# Shaping a nanobody against an HNH endonuclease

The target was an HNH endonuclease, or possibly one domain of it, and the binder was a nanobody. All structures and binding outcomes here were computed, not measured.

Target sequence: MTALTFFDTISCIEIKEIQMEKYNVKLMNNEKGYLNSFKNELGEKFLFLGFKEERNNFKSEFTKEEIKAIDERYLEFIEEI

Starting design: EVQLVESGGGLVQAGGSLRLSCAASGRTDTFAAMGWFRQAPGKERTFVARIDILLGSTYYADSVKGRFTISRDNAKNTVYLQMNSLKPEDTAIYYCAALVVYENYRVKYYWGQGTQVTVSS

Modelled complex:
């Protein structure tokens, strides 16, 4: 199944399209209840709750793969953009 | 404003234990992480341990893994560093730090004044 070991490549394209879908994660019922992340100059990632829309360097839109890597229980709180 | 006050430092013999505390006050609802750094005489300040607020994830410098434990008391806005199996190389001023993320895209680190830990042989 993984296209990374093959020359041919239709499965790889389909996987990319699925992985590009992005979601917000709503953890509290207020305007600043959305999962956000920030990376500092050393590449360290920090998670916090903030606004739904991405603002400057704060990431608030995540693929399902990214959400699973953070905490798979958060998949229960996704919202389509 | 954020204020951080460390306590619990002192003199201890090698192999002993100490528990440091860091009490936070002010706008603590904006914290993304809290942690500890240390500075030995004539050296630069170096990372010791960090606890992230949202998920409670912890991170440690290699030199302290398995000996030090960071923990947090949410009700008191207090972070602890339990230091076991202390070595003379752990001698330093220990500083509490907080990483604050403001909604206007400012990120700021706050520091306490430090508490001295001295480990004798």
């Amino acid at each position: 199944m993984t296209a990374l070991t093959f020359f041919d490549t239709i499965s790889c394209i389909e996987i990319k399209e699925i992985q590009m879908e992005k979601y917000n994660v709503k953890l509290m019922n207020n305007e600043k209840g959305y999962l956000n992340s920030f990376k500092n100059e050393l590449g360290e990632k920090f998670l916090f709750l903030g606004f739904k829309e991405e603002r400057n360097n704060f990431k608030s839109e995540f693929t399902k793969e990214e959400i699973k890597a953070i905490d798979e229980r958060y998949l229960e709180f996704i919202e389509e953009i | 404003e954020v204020q951080l006050v460390e306590s619990g430092g002192g003199l201890v013999q090698a192999g002993g234990s100490l528990r440091l505390s860091c009490a936070a006050s002010g706008r603590t609802d904006t914290f993304a992480a809290m942690g500890w750094f240390r500075q030995a005489p004539g050296k630069e300040r170096t990372f010791v341990a960090r606890i992230d607020i949202l998920l409670g994830s912890t991170y440690y410098a290699d030199s302290v893994k398995g000996r030090f434990t960071i923990s947090r008391d949410n009700a008191k806005n207090t972070v602890y560093l339990q230091m076991n199996s202390l070595k003379p190389e752990d001698t330093a001023i220990y500083y509490c730090a907080a990483l604050v993320v403001y909604e206007n895209y400012r990120v700021k680190y706050y520091w306490g004044q430090g508490t001295q830990v001295t480990v004798s042989s």

Residues are numbered sequentially along each chain, without an antibody numbering scheme.

The starting design sat across a hydrophobic stretch of target strands. Binder A33 in CDR1 and L99 in CDR3 rested against target F46, as did R50 in CDR2, which also hydrogen-bonded to the target's K45 backbone. Binder L54 covered target L47, F48 and L49, while binder L55 lay against target L47 and Y74. From CDR3, V101, Y105 and V107 gathered around target F58, and E103 formed a salt bridge with target K32.

## 1. Position 57

Carrying S to R at position 57, the binder was predicted to bind about as well as the starting design. This CDR2 serine had no steady target contact, whereas the longer arginine hydrogen-bonded to the backbone of target I70, in a helix. The new bond brought no clear gain, and the mutation was not kept.

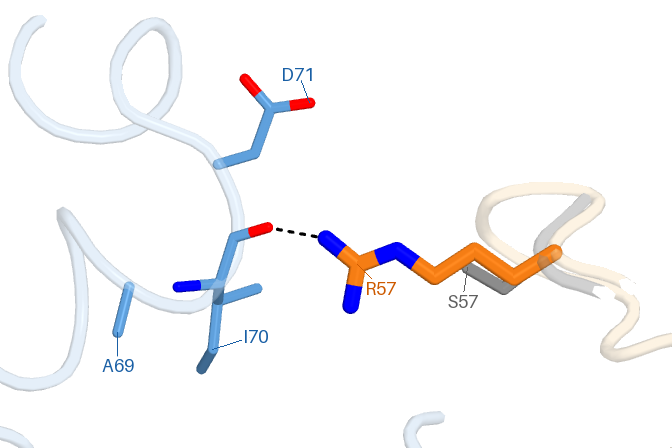
S to R at position 57 near target A69, I70 and D71, with the old side chain gray, the new one orange and target residues blue. The close-ups each come from a single predicted structure, whose polar contacts are dashed; some don't hold up in repeat predictions, and the text doesn't count them.

## 2. Positions 54, 55 and 105

Binding was evaluated for L to I at position 54, L to P at position 55 and Y to F at position 105, which together hurt predicted binding. The leucines had covered the patch around target L47, and the tyrosine had met target R55 and F58. The variant could not be placed reliably. Proline may have strained CDR2, but no mutation was isolated.

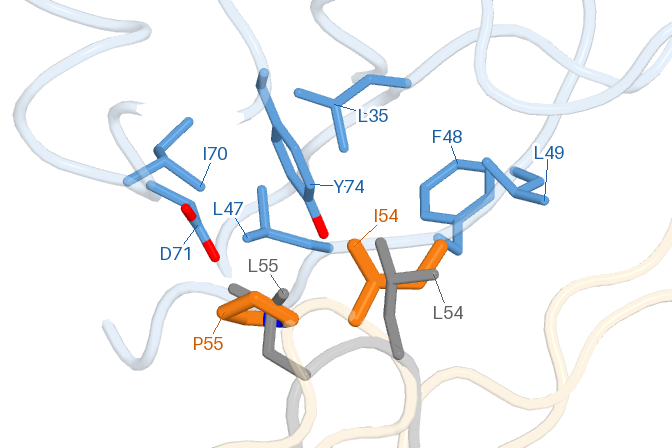
L to I at position 54 and L to P at position 55, near target L47, F48, L49 and Y74.

## 3. Position 50

Per the model, binding after R to V at position 50 moved sharply downward, and the pose became uncertain. Arginine had laid its long side chain against target F46 while hydrogen-bonding to the target's K45 backbone. Valine is short and nonpolar, so the loss of reach and of a polar tip probably mattered.

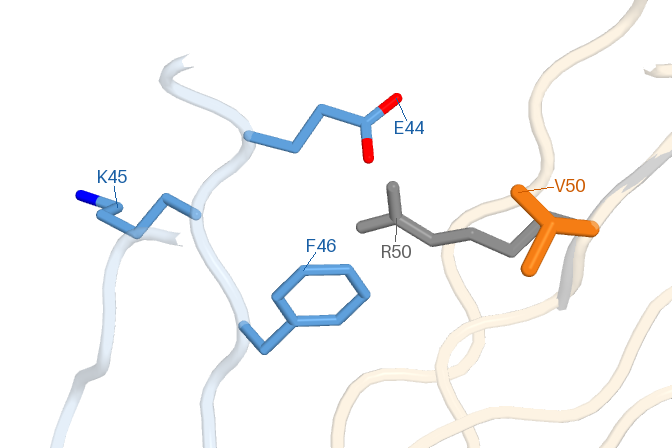
R to V at position 50, overlaid on the earlier pose beside target E44, K45 and F46.

## 4. Positions 50, 55 and 101

The model's output for R to D at position 50, L to M at position 55 and V to F at position 101 was greatly impaired binding. No dependable pose emerged. Aspartate reversed the charge near target E44, methionine replaced the leucine against target L47 and Y74, and phenylalanine added bulk beside target F48 and F58. Losing the arginine may have been enough, given step 3.

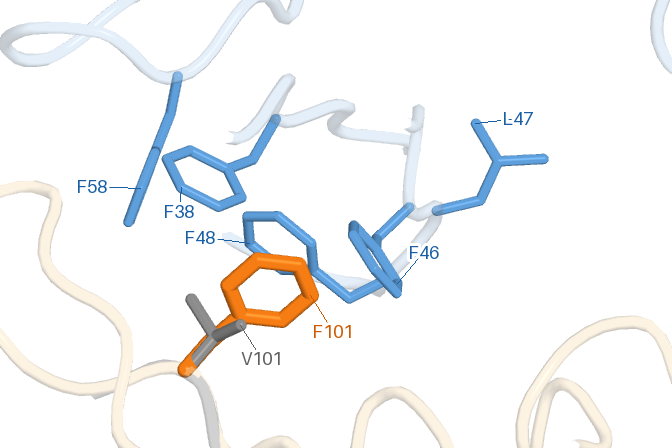
V to F at position 101, overlaid on the earlier pose among target F38, F46, F48 and F58.

## 5. Position 104

With N to S at position 104, the binder was expected to bind about as strongly as before. Neither side chain at this CDR3 position made steady contact with the target. The starting design remained the best design so far.

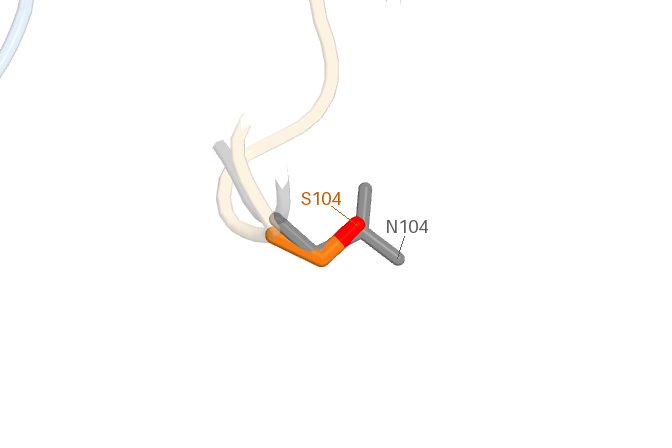
N to S at position 104, with no target residue close enough to draw.

## 6. Positions 57, 102 and 104

Our model suggested that S to R at position 57, Y to T at position 102 and N to S at position 104 together enhanced recognition of the target. Binder R57 again bonded to the target's I70 backbone, S104 grazed target N56, and T102, like the tyrosine, made no steady contact. Binder L55 gained contact with target I70, and binder L99 and V101 with target F38.

Two of these mutations had made little difference alone, so the gain could have come from T102 or from the combination. All three were carried forward.

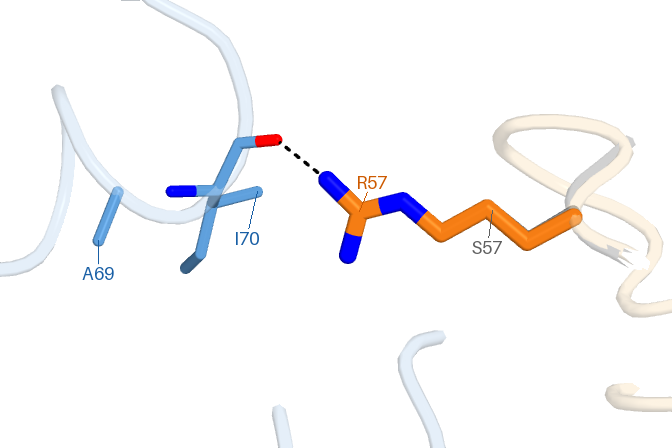
S to R at position 57, beside target A69 and I70.

## 7. Positions 54, 99 and 105

Carrying L to T at position 54, L to M at position 99 and Y to T at position 105, the binder was predicted to bind far worse than the best design so far. Its placement was unresolved. Binder L54 had touched target L49, and L99 had touched target F38 and F46. Binder Y105 had spanned target F48, F51, R55 and F58 and hydrogen-bonded to the F51 backbone. Threonine could hardly cover that surface, though the blame could not be apportioned.

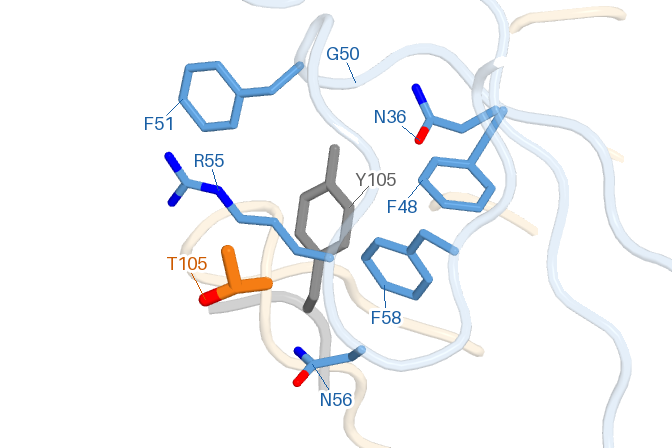
Y to T at position 105, near target F48, F51, R55 and F58.

## 8. Positions 54, 99 and 104

Binding was evaluated for L to F at position 54, L to M at position 99 and S to V at position 104, which badly hurt predicted binding. The pose was again unreliable. A large ring replaced the leucine at target L49, and valine replaced the serine that brushed target N56. Methionine at position 99 was shared with step 7, but both steps also changed L54, leaving the cause open.

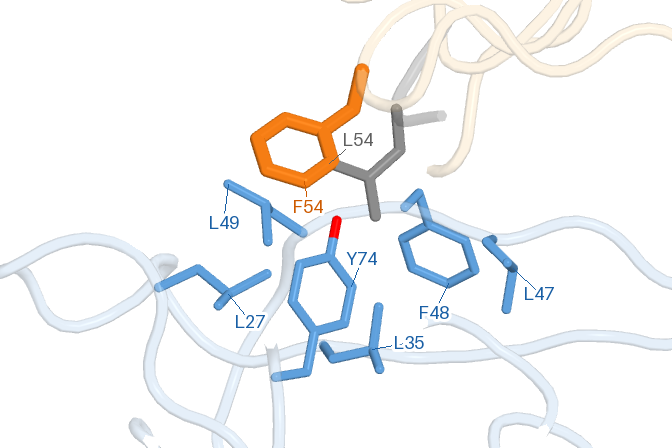
L to F at position 54, near target L47, F48 and L49.

## 9. Position 32

Per the model, binding after A to V at position 32 moved upward. This CDR1 alanine had only skimmed target L47 and F48. Valine nestled against target F38, F46 and F48, probably filling space among their rings. Binder T30 and L54 also gained contact with target F48. Binder R50 lost its bond to the target's K45 backbone, so that particular bond appeared dispensable. The valine was kept.

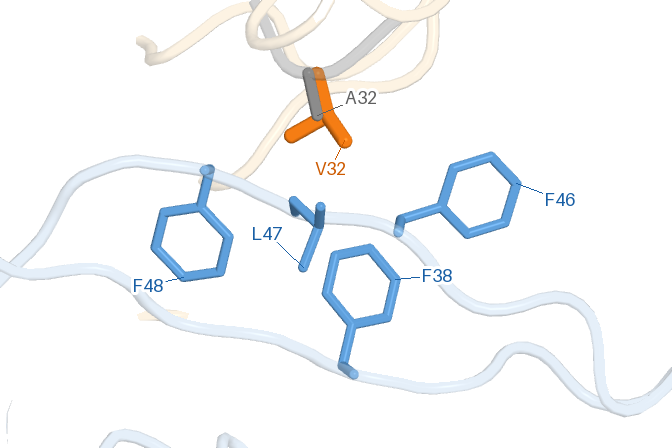
A to V at position 32, among target F38, F46, L47 and F48.

## 10. Position 106

The model's output for R to E at position 106 was essentially unaltered binding. Neither residue engaged the target steadily, which probably explains why this CDR3 position tolerated a charge reversal. The arginine stayed.

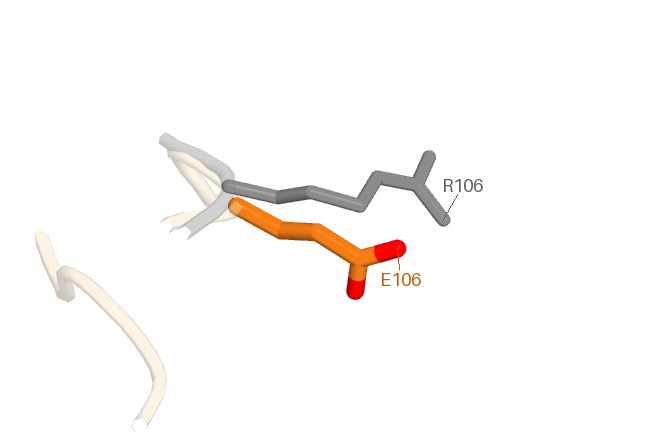
R to E at position 106, with no target residue in drawing range.

## 11. Positions 32, 57 and 104

With V to A at position 32, R to S at position 57 and S to N at position 104, the binder was expected to bind less strongly. These reversions undid the close fit among the target's phenylalanines, the bond to target I70 and the light touch on target N56. Binder R50 recovered its bond to target K45, but binder T30 and L54 left target F48. The result agreed with step 9, and the reversions were dropped.

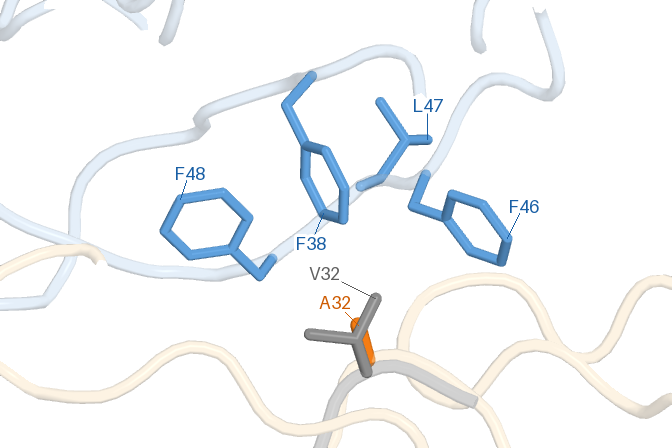
V to A at position 32, among target F38, F46, L47 and F48.

## 12. Positions 32, 50 and 55

Our model suggested that V to L at position 32, R to M at position 50 and L to F at position 55 severely hindered recognition. Binder L32 held target F48 but lost F38 and F46. Binder M50 still lay against target F46 but could not form the salt bridge that R50 now made with target E44. Binder F55 reached target L27 and L35 while leaving D71, and binder Y59 picked up target K45 and F46. These new contacts apparently did not offset the losses.

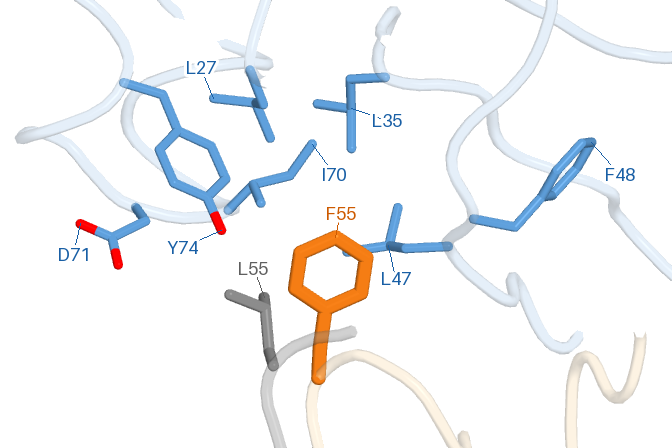
L to F at position 55, near target L27, L35, L47 and Y74.

## 13. Positions 32, 52 and 55

Carrying V to I at position 32, D to R at position 52 and L to R at position 55, the binder was predicted to bind far worse. The model found no convincing pose. Isoleucine enlarged the residue among the target's phenylalanines, and arginine replaced an aspartate that just reached target F46. The other arginine put a charge where leucine had met target L47, D71 and Y74. Crowding or buried charge could have been responsible.

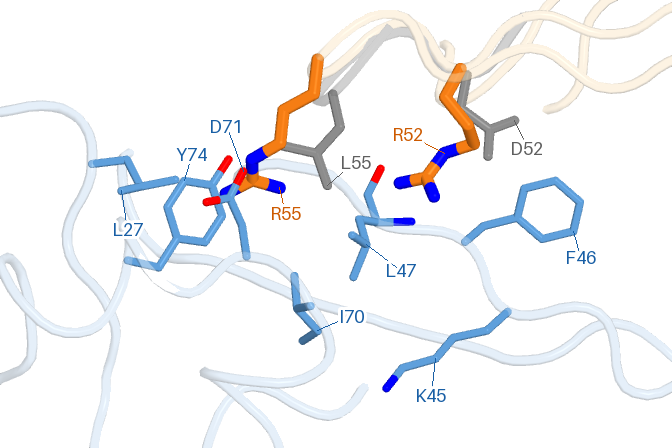
D to R at position 52 and L to R at position 55, overlaid on the earlier pose near target F46, L47 and Y74.

## 14. Position 52

Binding was evaluated for D to I at position 52, which hurt predicted binding. Isoleucine made fuller contact with target F46 than aspartate had, and binder R50 and R57 added packing against target E44 and I70, respectively. However, binder T30 lost target F48, V32 lost target F38, and L55 lost target L47. Extra bulk in CDR2 seemed to shift the binder off its wider hydrophobic seat.

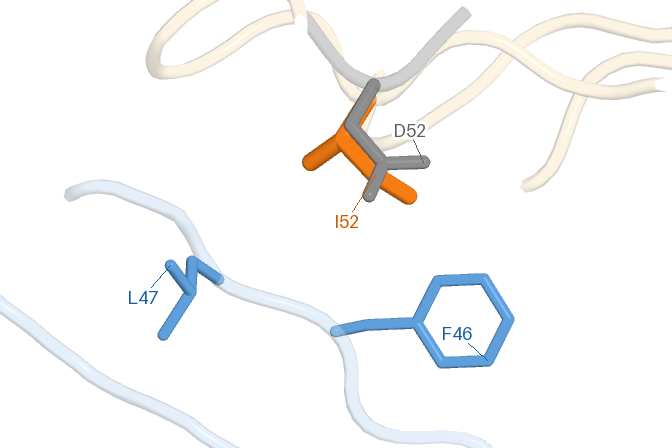
D to I at position 52, beside target F46 and L47.

## 15. Positions 52, 105 and 107

Per the model, binding after D to W at position 52, Y to T at position 105 and V to L at position 107 moved steeply downward. The pose could not be trusted. Tryptophan brought a large ring near target F46, threonine removed the ring spanning target F48, F51, R55 and F58, and leucine enlarged the residue against target F38 and F58. Any of these could have spoiled the fit.

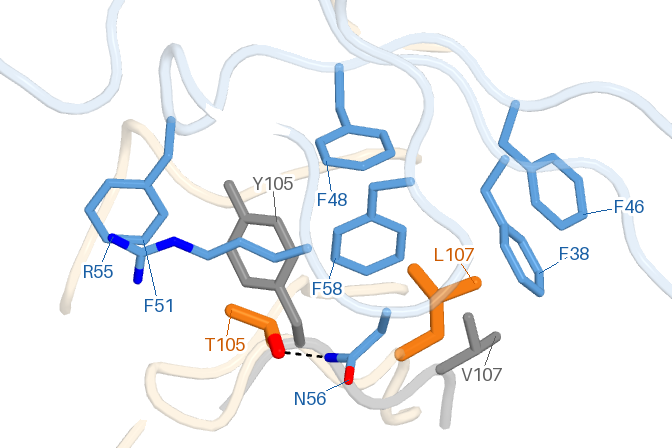
Y to T at position 105 and V to L at position 107, near target F38, F48, F51 and F58.

## 16. Position 28

The model's output for T to G at position 28 was improved binding. Neither residue made steady target contact. Binder Y105 gained contact with target G50, while binder V101 lost target F38, an exchange that did not clearly explain the gain. Glycine's flexibility may have let CDR1 settle more comfortably. The mutation was carried forward.

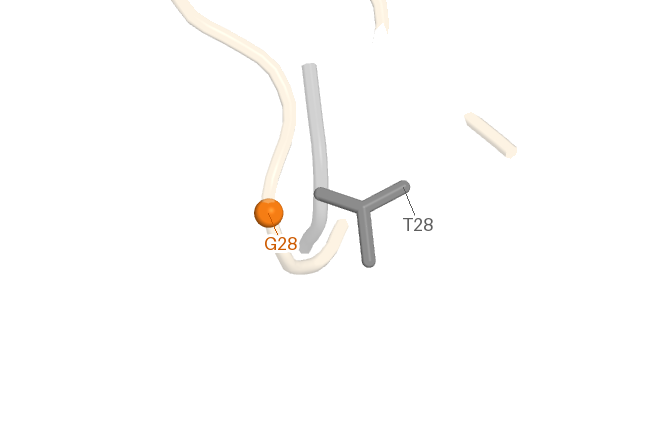
T to G at position 28, with no target residue near enough to show.

## 17. Position 109

With Y to R at position 109, the binder was expected to bind about as strongly as the best design so far. The CDR3 tyrosine had only brushed target N40, and arginine made no steady contact. That marginal touch seemed to contribute little, and the tyrosine stayed.

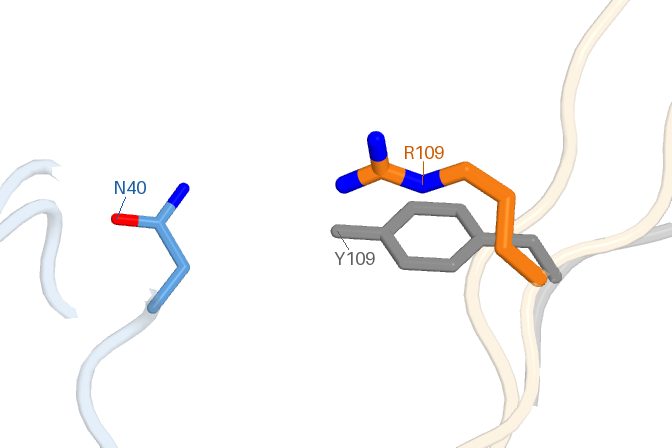
Y to R at position 109, beside target N40.

## The resulting design and what the target favors

The best design overall came from step 16. It differed from the start by G28, V32, R57, T102 and S104, was predicted to bind far better, and had a confidently modelled interface.

Final sequence: EVQLVESGGGLVQAGGSLRLSCAASGRGDTFVAMGWFRQAPGKERTFVARIDILLGRTYYADSVKGRFTISRDNAKNTVYLQMNSLKPEDTAIYYCAALVVTESYRVKYYWGQGTQVTVSS

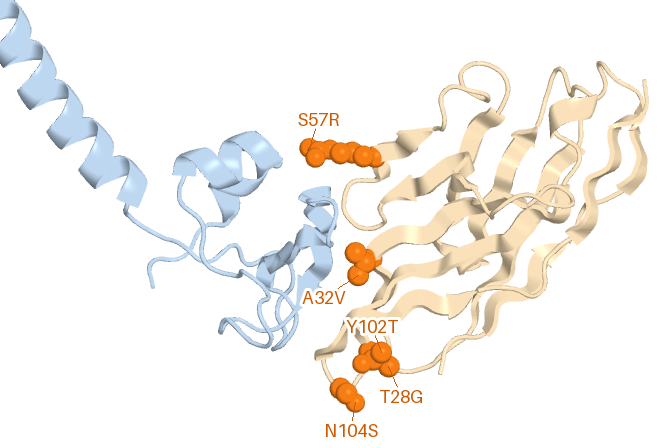
The whole final complex, with the target pale blue, the binder pale orange and side chains that differ from the start as orange spheres.

The predictions favored closely fitted hydrophobic side chains over target F38, F46, F48 and F58. Valine at binder position 32 improved on alanine, with A33, L99, V101 and V107 completing the cover. Binder L54 and L55 lay around target L47, and Y105 spread over the loop containing target F51 and R55. Every variant that replaced these leucines or Y105 fared worse, although always with other mutations present.

Around this core, the predictions favored arginine at binder position 50, long enough to lie against target F46 and pair with E44. They also favored glycine at position 28 and the combination of R57, T102 and S104, while positions 106 and 109 tolerated the substitutions tried. They argued against replacing R50, putting a bulkier residue at position 52, or gaining contacts at the edge at the expense of the fit among the target's phenylalanines.